Scientist: How does an antibody grip a largely helical surface where acidic and basic side chains sit among hydrophobic ones? Burying the oily parts must not leave polar groups without partners. Our target is a DUF4111 domain-containing protein from Pseudomonadota.

The target sequence is: MSVKNGRITTLARIWRTVETDTISSKPAAASWSIKQLPQEYILVMHRAKAICIGEEKEYWDDIKALIKPCADFISDKINFKLARINLSENTYKSINMLNE

The starting antibody Fv is: VH: QVQLVQSGGEVKKPGASVKVSCKASGYNFTDYAISWVRQAPGQGLEWMGWITFKDGDTNYEQKFQGRVTMTTDTSTGTAYMELRSLTSDDTAVYYCARGLGRINVLLPLFDFAVWGQGTTVTVSS VL: DIQLTQSPDSLAVSLGERATINCKSSQSLLGSATKRNSLAWYQQKPGQPPKLLIYWGKILVSGVPDRFSGSGSGTDFTLTISSLQAEDVAVYYCQQTYFFPITFGGGTKVDIK

Structure prediction before any mutation:
């Protein structure tokens, strides 16, 4: 399963919404998520942001092994927080965007 | 030659602000981040935050959130750190530092291989 | 926040003897994907900025003498100077880069006995 630019930045958007109850663009959420990531995943998110905004061509070969672990880390953060909050309209919208 | 050159020392009153500059040279600084680290007299090292040259993305340590602003001037290769609402607890040497790795490679971003010479800021009444 | 505790606070070692500095982290610094420890060591002499000696717990920076070595993993790390030289008199700091905020140990002062 590919979790490259589309899914990584989408997960960042959901993560930000769940943590802050705000909606943001994928690039803004990527920048936000870098502040919360272990250093080993920062490059994955930075690359995904750069591809999303057209500053770099899609290239993952050097970091391919880190993509799934990064996605799993973010998913775990989302799931942990969802277990502890009441869902808001912003959170609901962000989750629905991921399923679409 | 890779180097970071900082602005000179400053004496400030409580409540004032200070803005320290850090000029990068001898490397492709647009690919890197700059961190700011301070050291109070006789004390250890305290990371304040970082900024990327290219995107201007910032990450501030929570204790400084709301009091610090980090900026860059990409045309001159200069990073700036402004600390507001100074108290005597802010008396320190302020360093800028660059990591081993540039943003888009698998090398450490925050293992600081290059340091500025330091800027002493003294806050006294 | 990840806290780093260094021990001892100060250390006096005879010239040519081994100096050992410990750093303990409040949580593991071992990356689950990369299997690398996000732990660095610095040397700082009076009036100078810190100098990076070691990154990833054990990788020696180019130009640093090979009498310096780093070991340990997870939460417990050690900096060793195998044969102390006069120029090694300094304060040594560990640093974690695993999570923000970036944090440093409190330092260990090394002197000649």
């Amino acid at each position: 399963m590919s979790v490259k630019n589309g899914r990584i930045t989408t997960l960042a958007r959901i993560w930000r919404t769940v943590e802050t109850d705000t909606i943001s663009s994928k690039p803004a959420a990527a920048s936000w998520s870098i502040k919360q990531l272990p250093q080993e995943y920062i490059l994955v998110m930075h690359r995904a942001k750069a591809i999303c905004i057209g500053e770099e061509k899609e290239y993952w070969d050097d970091i391919k092994a880190l993509i799934k672990p990064c996605a799993d880390f973010i998913s775990d953060k989302i799931n942990f927080k969802l277990a502890r909050i009441n869902l808001s309209e912003n959170t609901y919208k962000s989750i629905n965007m991921l399923n679409e | 030659q890779v180097q970071l050159v900082q602005s000179g020392g400053e004496v400030k009153k409580p409540g004032a602000s200070v803005k320290v500059s850090c000029k990068a040279s001898g490397y492709n600084f647009t690919d890197y981040a700059i961190s700011w680290v301070r050291q109070a007299p006789g004390q250890g090292l305290e990371w304040m935050g970082w900024i990327t040259f290219k995107d201007g993305d910032t990450n501030y340590e929570q204790k400084f959130q709301g009091r610090v602003t980090m900026t860059t001037d990409t045309s001159t290769g200069t990073a700036y750190m402004e600390l507001r609402s100074l108290t005597s607890d802010d008396t320190a040497v302020y360093y800028c530092a660059r990591g081993l790795g540039r943003i888009n490679v698998l090398l450490p971003l925050f293992d600081f291989a290059v340091w500025g010479q330091g800027t002493t800021v003294t806050v006294s009444s | 926040d990840i806290q780093l505790t260094q021990s001892p606070d100060s250390l006096a070692v005879s010239l040519g003897e081994r100096a050992t500095i410990n750093c303990k982290s409040s949580q593991s610094l071992l990356g689950s994907a990369t299997k690398r420890n996000s732990l660095a060591w610095y040397q700082q002499k009076p009036g100078q900025p810190p100098k990076l000696l070691i990154y990833w717990g054990k990788i020696l920076v180019s130009g640093v003498p090979d009498r310096f070595s780093g070991s340990g993993s997870g939460t417990d790390f050690t900096l060793t100077i195998s044969s102390l030289q006069a120029e090694d008199v300094a304060v040594y700091y560990c640093q974690q880069t695993y999570f923000f905020p970036i944090t440093f140990g409190g330092g260990t002062k090394v002197d000649i006995k």

Colleague: All structures and binding outcomes here are computational estimates, not measurements. Numbering is sequential along each chain, and each variant is built on and compared with the best design so far.

Scientist: What comes of heavy-chain Thr52Tyr in CDR-H2 with light-chain Phe99Leu in CDR-L3?

Colleague: Predicted binding is stronger, and both carry forward. Thr52 has no steady contact, whereas the longer tyrosine reaches target His46. Leu99 keeps phenylalanine's contact with target Pro38 but gives up Leu37 and Phe73. Heavy-chain Leu109 also gains a backbone hydrogen bond to target Gln39. The new ring contact may help, though the replacements share the credit.

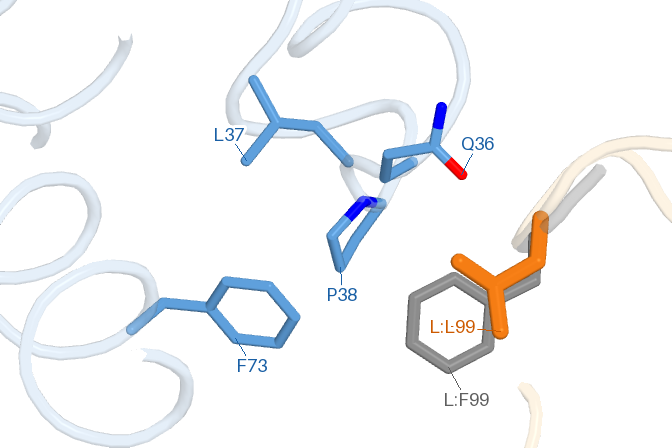
Light-chain Phe99Leu near target Leu37, Pro38 and Phe73, with the old side chain gray, the new one orange and target residues blue. The close-ups each come from a single predicted structure, whose polar contacts are dashed; the description keeps to bonds found in a majority of the models.

Scientist: And heavy-chain Trp50Tyr with light-chain Tyr98Pro?

Colleague: That pair is predicted to be severely damaging. Trp50 normally rests on target Ile34, while Tyr98 lies against target Pro38 and forms a backbone hydrogen bond with Gln39. The variant cannot be placed reliably on the target, so its contacts are unknown. A smaller ring or proline's constrained backbone could be responsible.

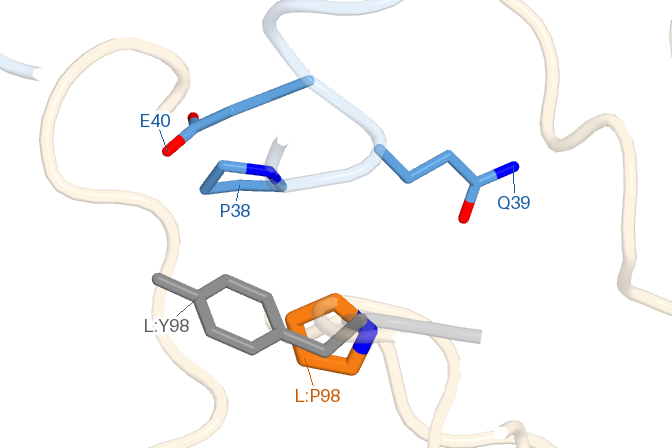
Light-chain Tyr98Pro near target Pro38, Gln39 and Glu40.

Scientist: What about light-chain Ser38Tyr alone, in CDR-L1?

Colleague: It is predicted to be advantageous and joins the best design so far. Serine only grazes target Gln39, but tyrosine lies against both Gln39 and Glu40, probably covering the carbon portions of these polar residues. Light-chain Tyr98 also gains packing and a hydrogen bond with Glu40. The improvement comes despite lost hydrogen bonds from heavy-chain Asn104 to target Arg47 and Glu56, and from the side chain of light-chain Thr34 to Glu40.

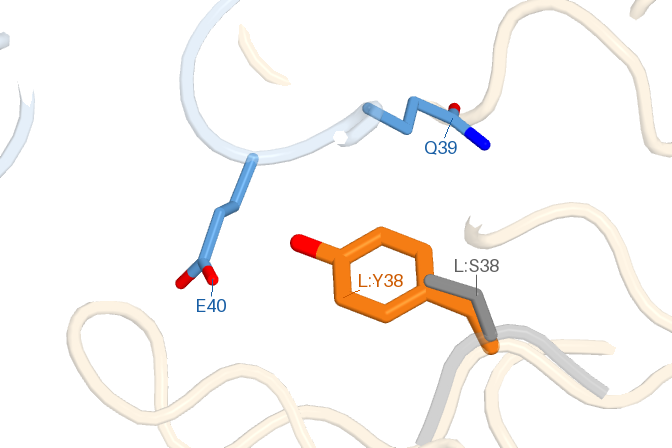
Light-chain Ser38Tyr beside target Gln39 and Glu40.

Scientist: How does heavy-chain Asn59Phe fare with light-chain Thr97Ile?

Colleague: The pair is predicted to be tolerated, with no gain, so it is not kept. Phe59 leans on target Lys35 as asparagine does. Isoleucine, lacking a hydroxyl, trades threonine's hydrogen bonding with target Gln39 for packing. Heavy-chain Asp57 switches its salt bridge from target Lys49 to Lys35. Gains and losses may cancel.

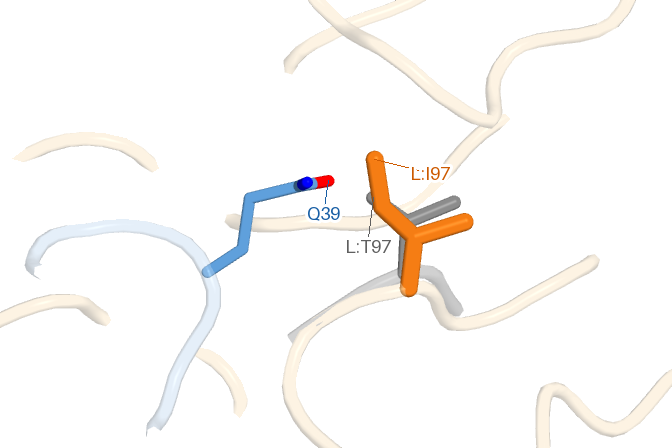
Light-chain Thr97Ile beside target Gln39.

Scientist: Suppose we make light-chain Phe100Pro.

Colleague: Predicted binding is about the same, and phenylalanine stays. Its ring packs against target Lys35 and Ile42, while proline merely brushes Lys35 and Leu37. Light-chain Thr97 also loses its side-chain hydrogen bond to target Gln39. The contacts do not explain why these losses cost so little.

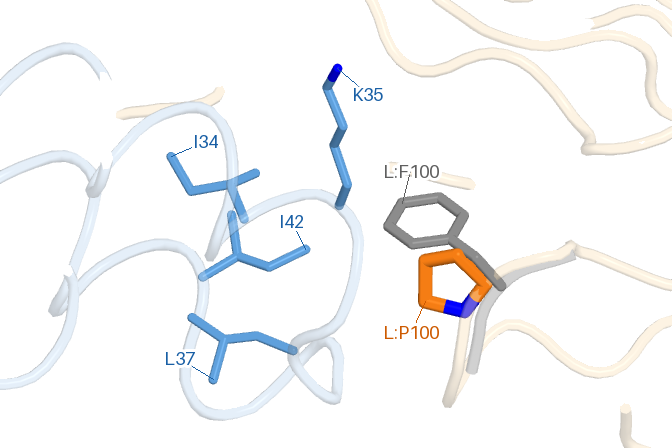
Light-chain Phe100Pro among target Ile34, Lys35, Leu37 and Ile42.

Scientist: And next door, light-chain Leu99Ile?

Colleague: This is predicted to be tolerated but offers no advantage, so leucine remains. Isoleucine branches closer to the backbone and loses steady contact with target Pro38, suggesting that this contact contributes little.

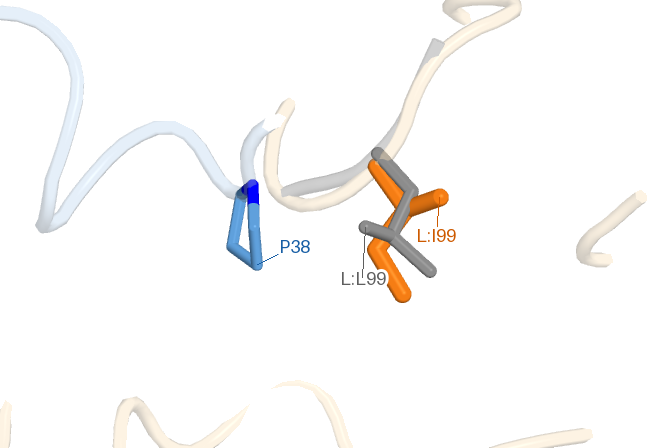
Light-chain Leu99Ile near target Pro38.

Scientist: What happens with heavy-chain Asp57Thr in CDR-H2 and Asn104Leu in CDR-H3?

Colleague: Predicted binding is much weaker. Asp57 hydrogen-bonds to target Ser31 and forms a salt bridge with Lys49, while neutral threonine hardly reaches Ser31. Asn104 skims target Leu43, His46, Arg47 and Glu56, and leucine settles against His46. Losing the charge pair is a plausible cause, but so is putting a hydrocarbon near charged residues.

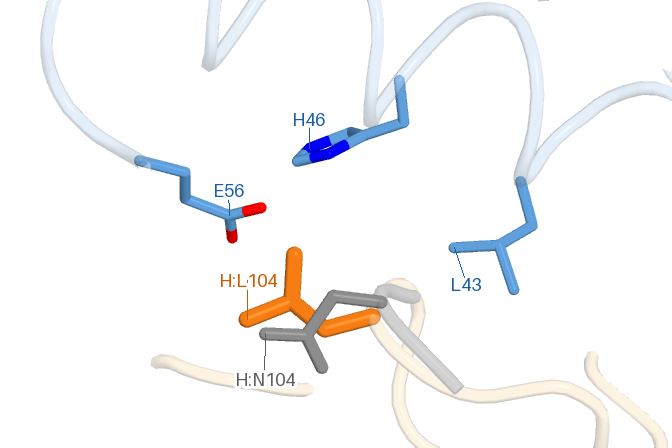
Heavy-chain Asn104Leu near target Leu43, His46 and Glu56.

Scientist: How about light-chain Thr34Val, Leu99Thr and Phe100Leu together?

Colleague: They are predicted to be damaging. Val34 preserves threonine's backbone hydrogen bond to target Glu40 and its packing against Glu40 and Leu66. Thr99 still meets target Pro38, while Leu100 keeps Lys35 but loses Ile42. Proline at 100 also loses Ile42 without a penalty, so the contacts offer no clear cause.

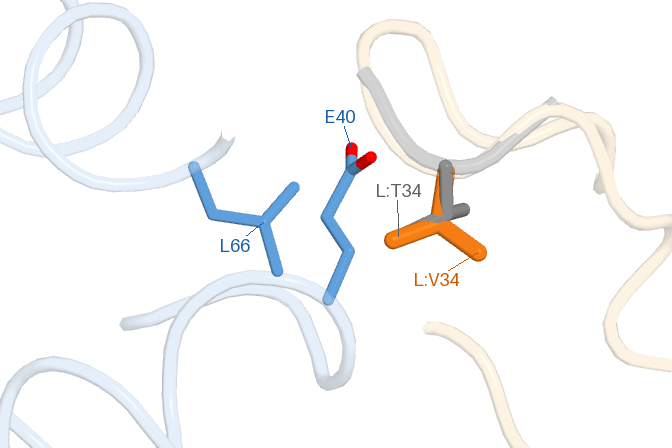
Light-chain Thr34Val beside target Glu40 and Leu66.

Scientist: And light-chain Thr34Lys, Tyr38His and Phe100Trp?

Colleague: Predicted binding is far weaker, with no dependable bound arrangement to inspect. The original Thr34 and Tyr38 both sit against target Glu40, and Phe100 against Lys35 and Ile42. Lysine might seem a natural partner for glutamate, but it and tryptophan add bulk, while histidine shortens the aromatic side chain. Any of them could upset the fit.

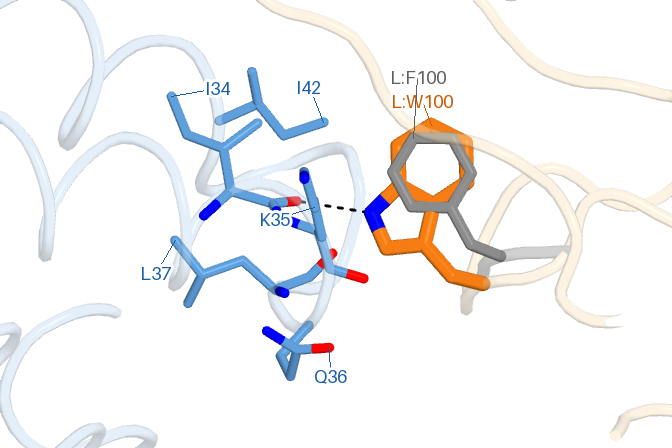
Light-chain Phe100Trp near target Ile34, Lys35, Leu37 and Ile42.

Scientist: What if light-chain Tyr98Pro is paired with light-chain Ser32Tyr?

Colleague: The combination is predicted to be very damaging. Tyr32 retains serine's backbone hydrogen bond to target Glu40 and adds contact with Pro69. Pro98 keeps the backbone bond with target Gln39, but loses tyrosine's packing on Pro38 and Glu40 and its hydrogen bond to Glu40. Both variants containing Pro98 fare badly, which points toward the tyrosine mattering, although neither isolates it.

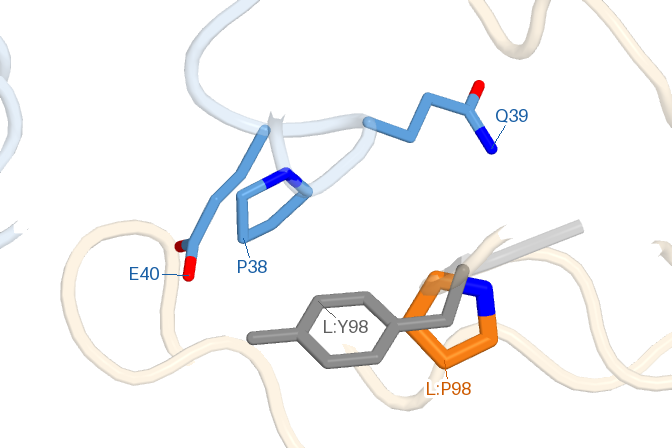
Light-chain Tyr98Pro beside target Pro38, Gln39 and Glu40.

Scientist: What does light-chain Ala33Val do in CDR-L1?

Colleague: It weakens predicted binding. Alanine fits against target Tyr41 and Pro69, with its backbone bonded to Glu40. Valine keeps all that and reaches target Leu66, and its light-chain neighbors Ser32 and Thr34 gain hydrogen bonds to Glu40. However, light-chain Tyr98 loses both its packing and its hydrogen bond with Glu40. The extra bulk may shift how the loops share that glutamate.

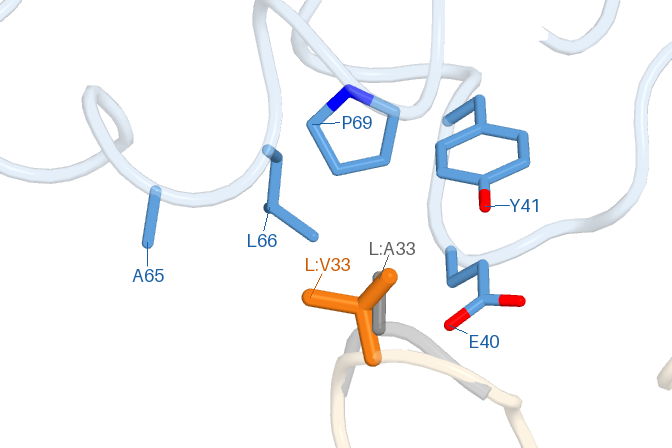
Light-chain Ala33Val among target Glu40, Tyr41, Leu66 and Pro69.

Scientist: And heavy-chain Leu107Trp with light-chain Ser32Ala and Phe100Ser?

Colleague: Predicted binding is essentially unchanged, so none is adopted. Trp107, like leucine, only grazes target Gln39. Ala32 keeps the bond to target Glu40, which needs only the backbone. Ser100 gives up the packing against target Lys35 and Ile42, but heavy-chain Phe110 now meets Gln39 and Ile42, perhaps compensating.

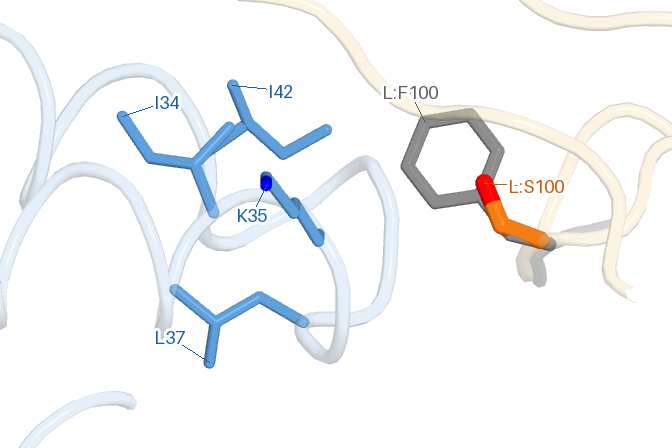
Light-chain Phe100Ser near target Ile34, Lys35, Leu37 and Ile42.

Scientist: What about heavy-chain Asn59Thr by itself?

Colleague: It is predicted to be tolerated, and asparagine stays. Both side chains rest against target Lys35, as phenylalanine does, so this position seems permissive. Heavy-chain Asn104 regains its hydrogen bond to target Arg47 and heavy-chain Phe110 meets Gln39, without evident benefit.

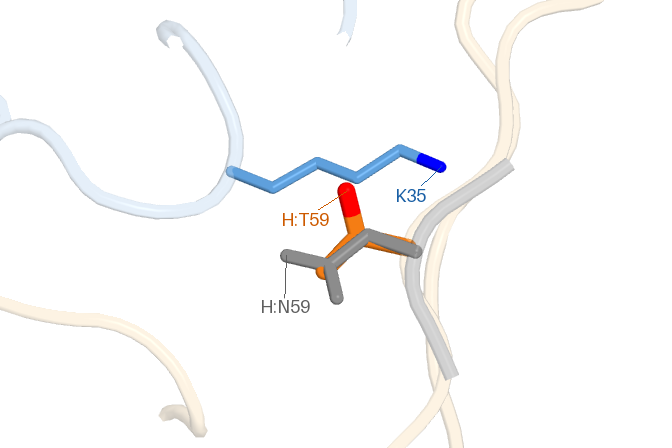
Heavy-chain Asn59Thr beside target Lys35.

Scientist: How do light-chain Tyr38Ile and Tyr98Asp turn out?

Colleague: Weaker binding is predicted. Both tyrosines pack against target Glu40, and neither replacement does. Ile38 scarcely reaches target Gln39. Asp98 keeps the backbone bond with Gln39 but loses the contact with Pro38 and the hydrogen bond to Glu40. Removing the rings probably uncovers this patch, and aspartate brings a like charge toward the glutamate.

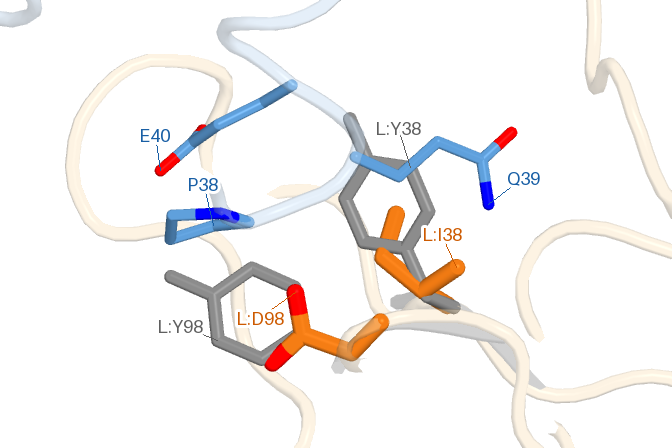
Light-chain Tyr98Asp and Tyr38Ile near target Pro38, Gln39 and Glu40.

Scientist: And heavy-chain Ile103Met and Val105Ser in CDR-H3, with light-chain Thr97Ser?

Colleague: These are predicted to be advantageous, and all carry forward. Met103 packs against target His46 as isoleucine does, Ser105 is as marginal to Leu43 as valine, and Ser97 preserves threonine's hydrogen bonding with Gln39. Heavy-chain Asp57 leaves target Ser31 and Lys49 for a salt bridge with Lys35, but that shift also occurs in variants that do not improve. Flexible methionine may fit the histidine better, though the contacts do not settle the cause.

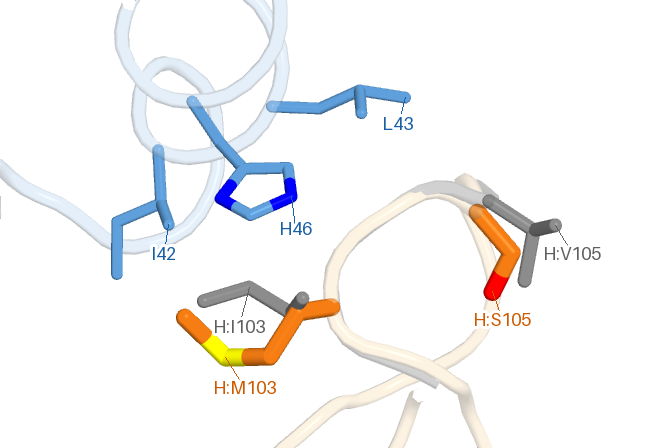
Heavy-chain Ile103Met and Val105Ser near target Ile42, Leu43 and His46.

Scientist: What follows from heavy-chain Tyr52Thr with light-chain Tyr38Ser?

Colleague: Restoring these starting residues is predicted to be damaging, so both tyrosines stay. Thr52 loses target His46, and Ser38 offers a hydrogen bond to Gln39 in place of packing across Gln39 and Glu40. Heavy-chain Asp55 also ends up near the like charge of target Glu55, while Asp57 loses its salt bridge to Lys35. The result fits the earlier benefit of Tyr38 without separating out Tyr52.

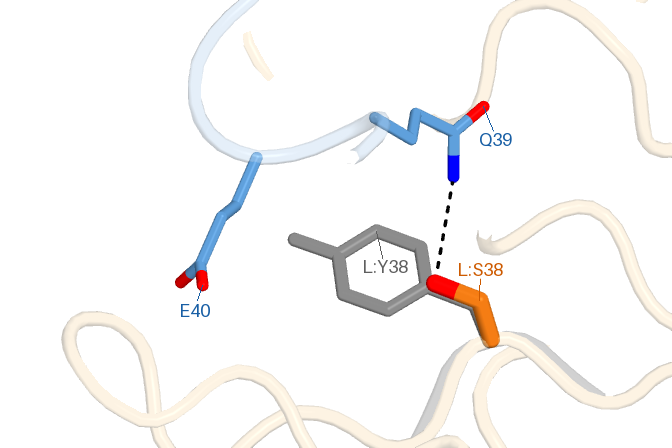
Light-chain Tyr38Ser beside target Gln39 and Glu40.

Scientist: Which design is best overall?

Colleague: The one with heavy-chain Thr52Tyr, Ile103Met and Val105Ser, plus light-chain Ser38Tyr, Thr97Ser and Phe99Leu. Its predicted binding is far stronger than the starting antibody's, and its interface is modelled with confidence.

Its sequence is: VH: QVQLVQSGGEVKKPGASVKVSCKASGYNFTDYAISWVRQAPGQGLEWMGWIYFKDGDTNYEQKFQGRVTMTTDTSTGTAYMELRSLTSDDTAVYYCARGLGRMNSLLPLFDFAVWGQGTTVTVSS VL: DIQLTQSPDSLAVSLGERATINCKSSQSLLGSATKRNYLAWYQQKPGQPPKLLIYWGKILVSGVPDRFSGSGSGTDFTLTISSLQAEDVAVYYCQQSYLFPITFGGGTKVDIK

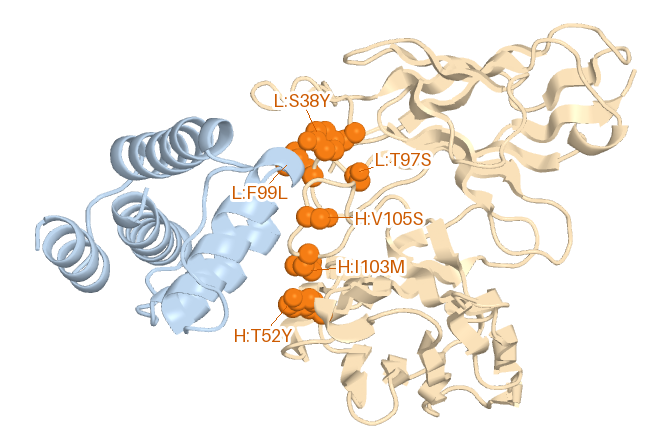
The final complex, with the target pale blue, the antibody pale orange and side chains that differ from the start as orange spheres.

Scientist: So what does this target want from a binder?

Colleague: The predictions favor aromatic cover and hydrogen bonding around target Pro38, Gln39 and Glu40. That means tyrosine at light-chain 38, the only improvement isolated, and probably at 98. The backbone of light-chain 32 to 34 holds Glu40, with a small alanine preferred at 33. A hydroxyl at light-chain 97 suits Gln39 but does not appear essential.

On the heavy chain, the favored design sets Tyr52 and Met103 against target His46, Trp50 against Ile34, and Leu106 and Leu109 against Leu43 and Ile42 respectively. Acidic Asp55 and Asp57 meet target Lys49 and Lys35. Heavy-chain 59 and light-chain 99 and 100 allow some variety.

The predictions argue against valine at light-chain 33 and, less certainly because the replacements come in groups, against proline at light-chain 98, removing the tyrosines around target Glu40, or neutralizing heavy-chain Asp57 while making 104 hydrophobic.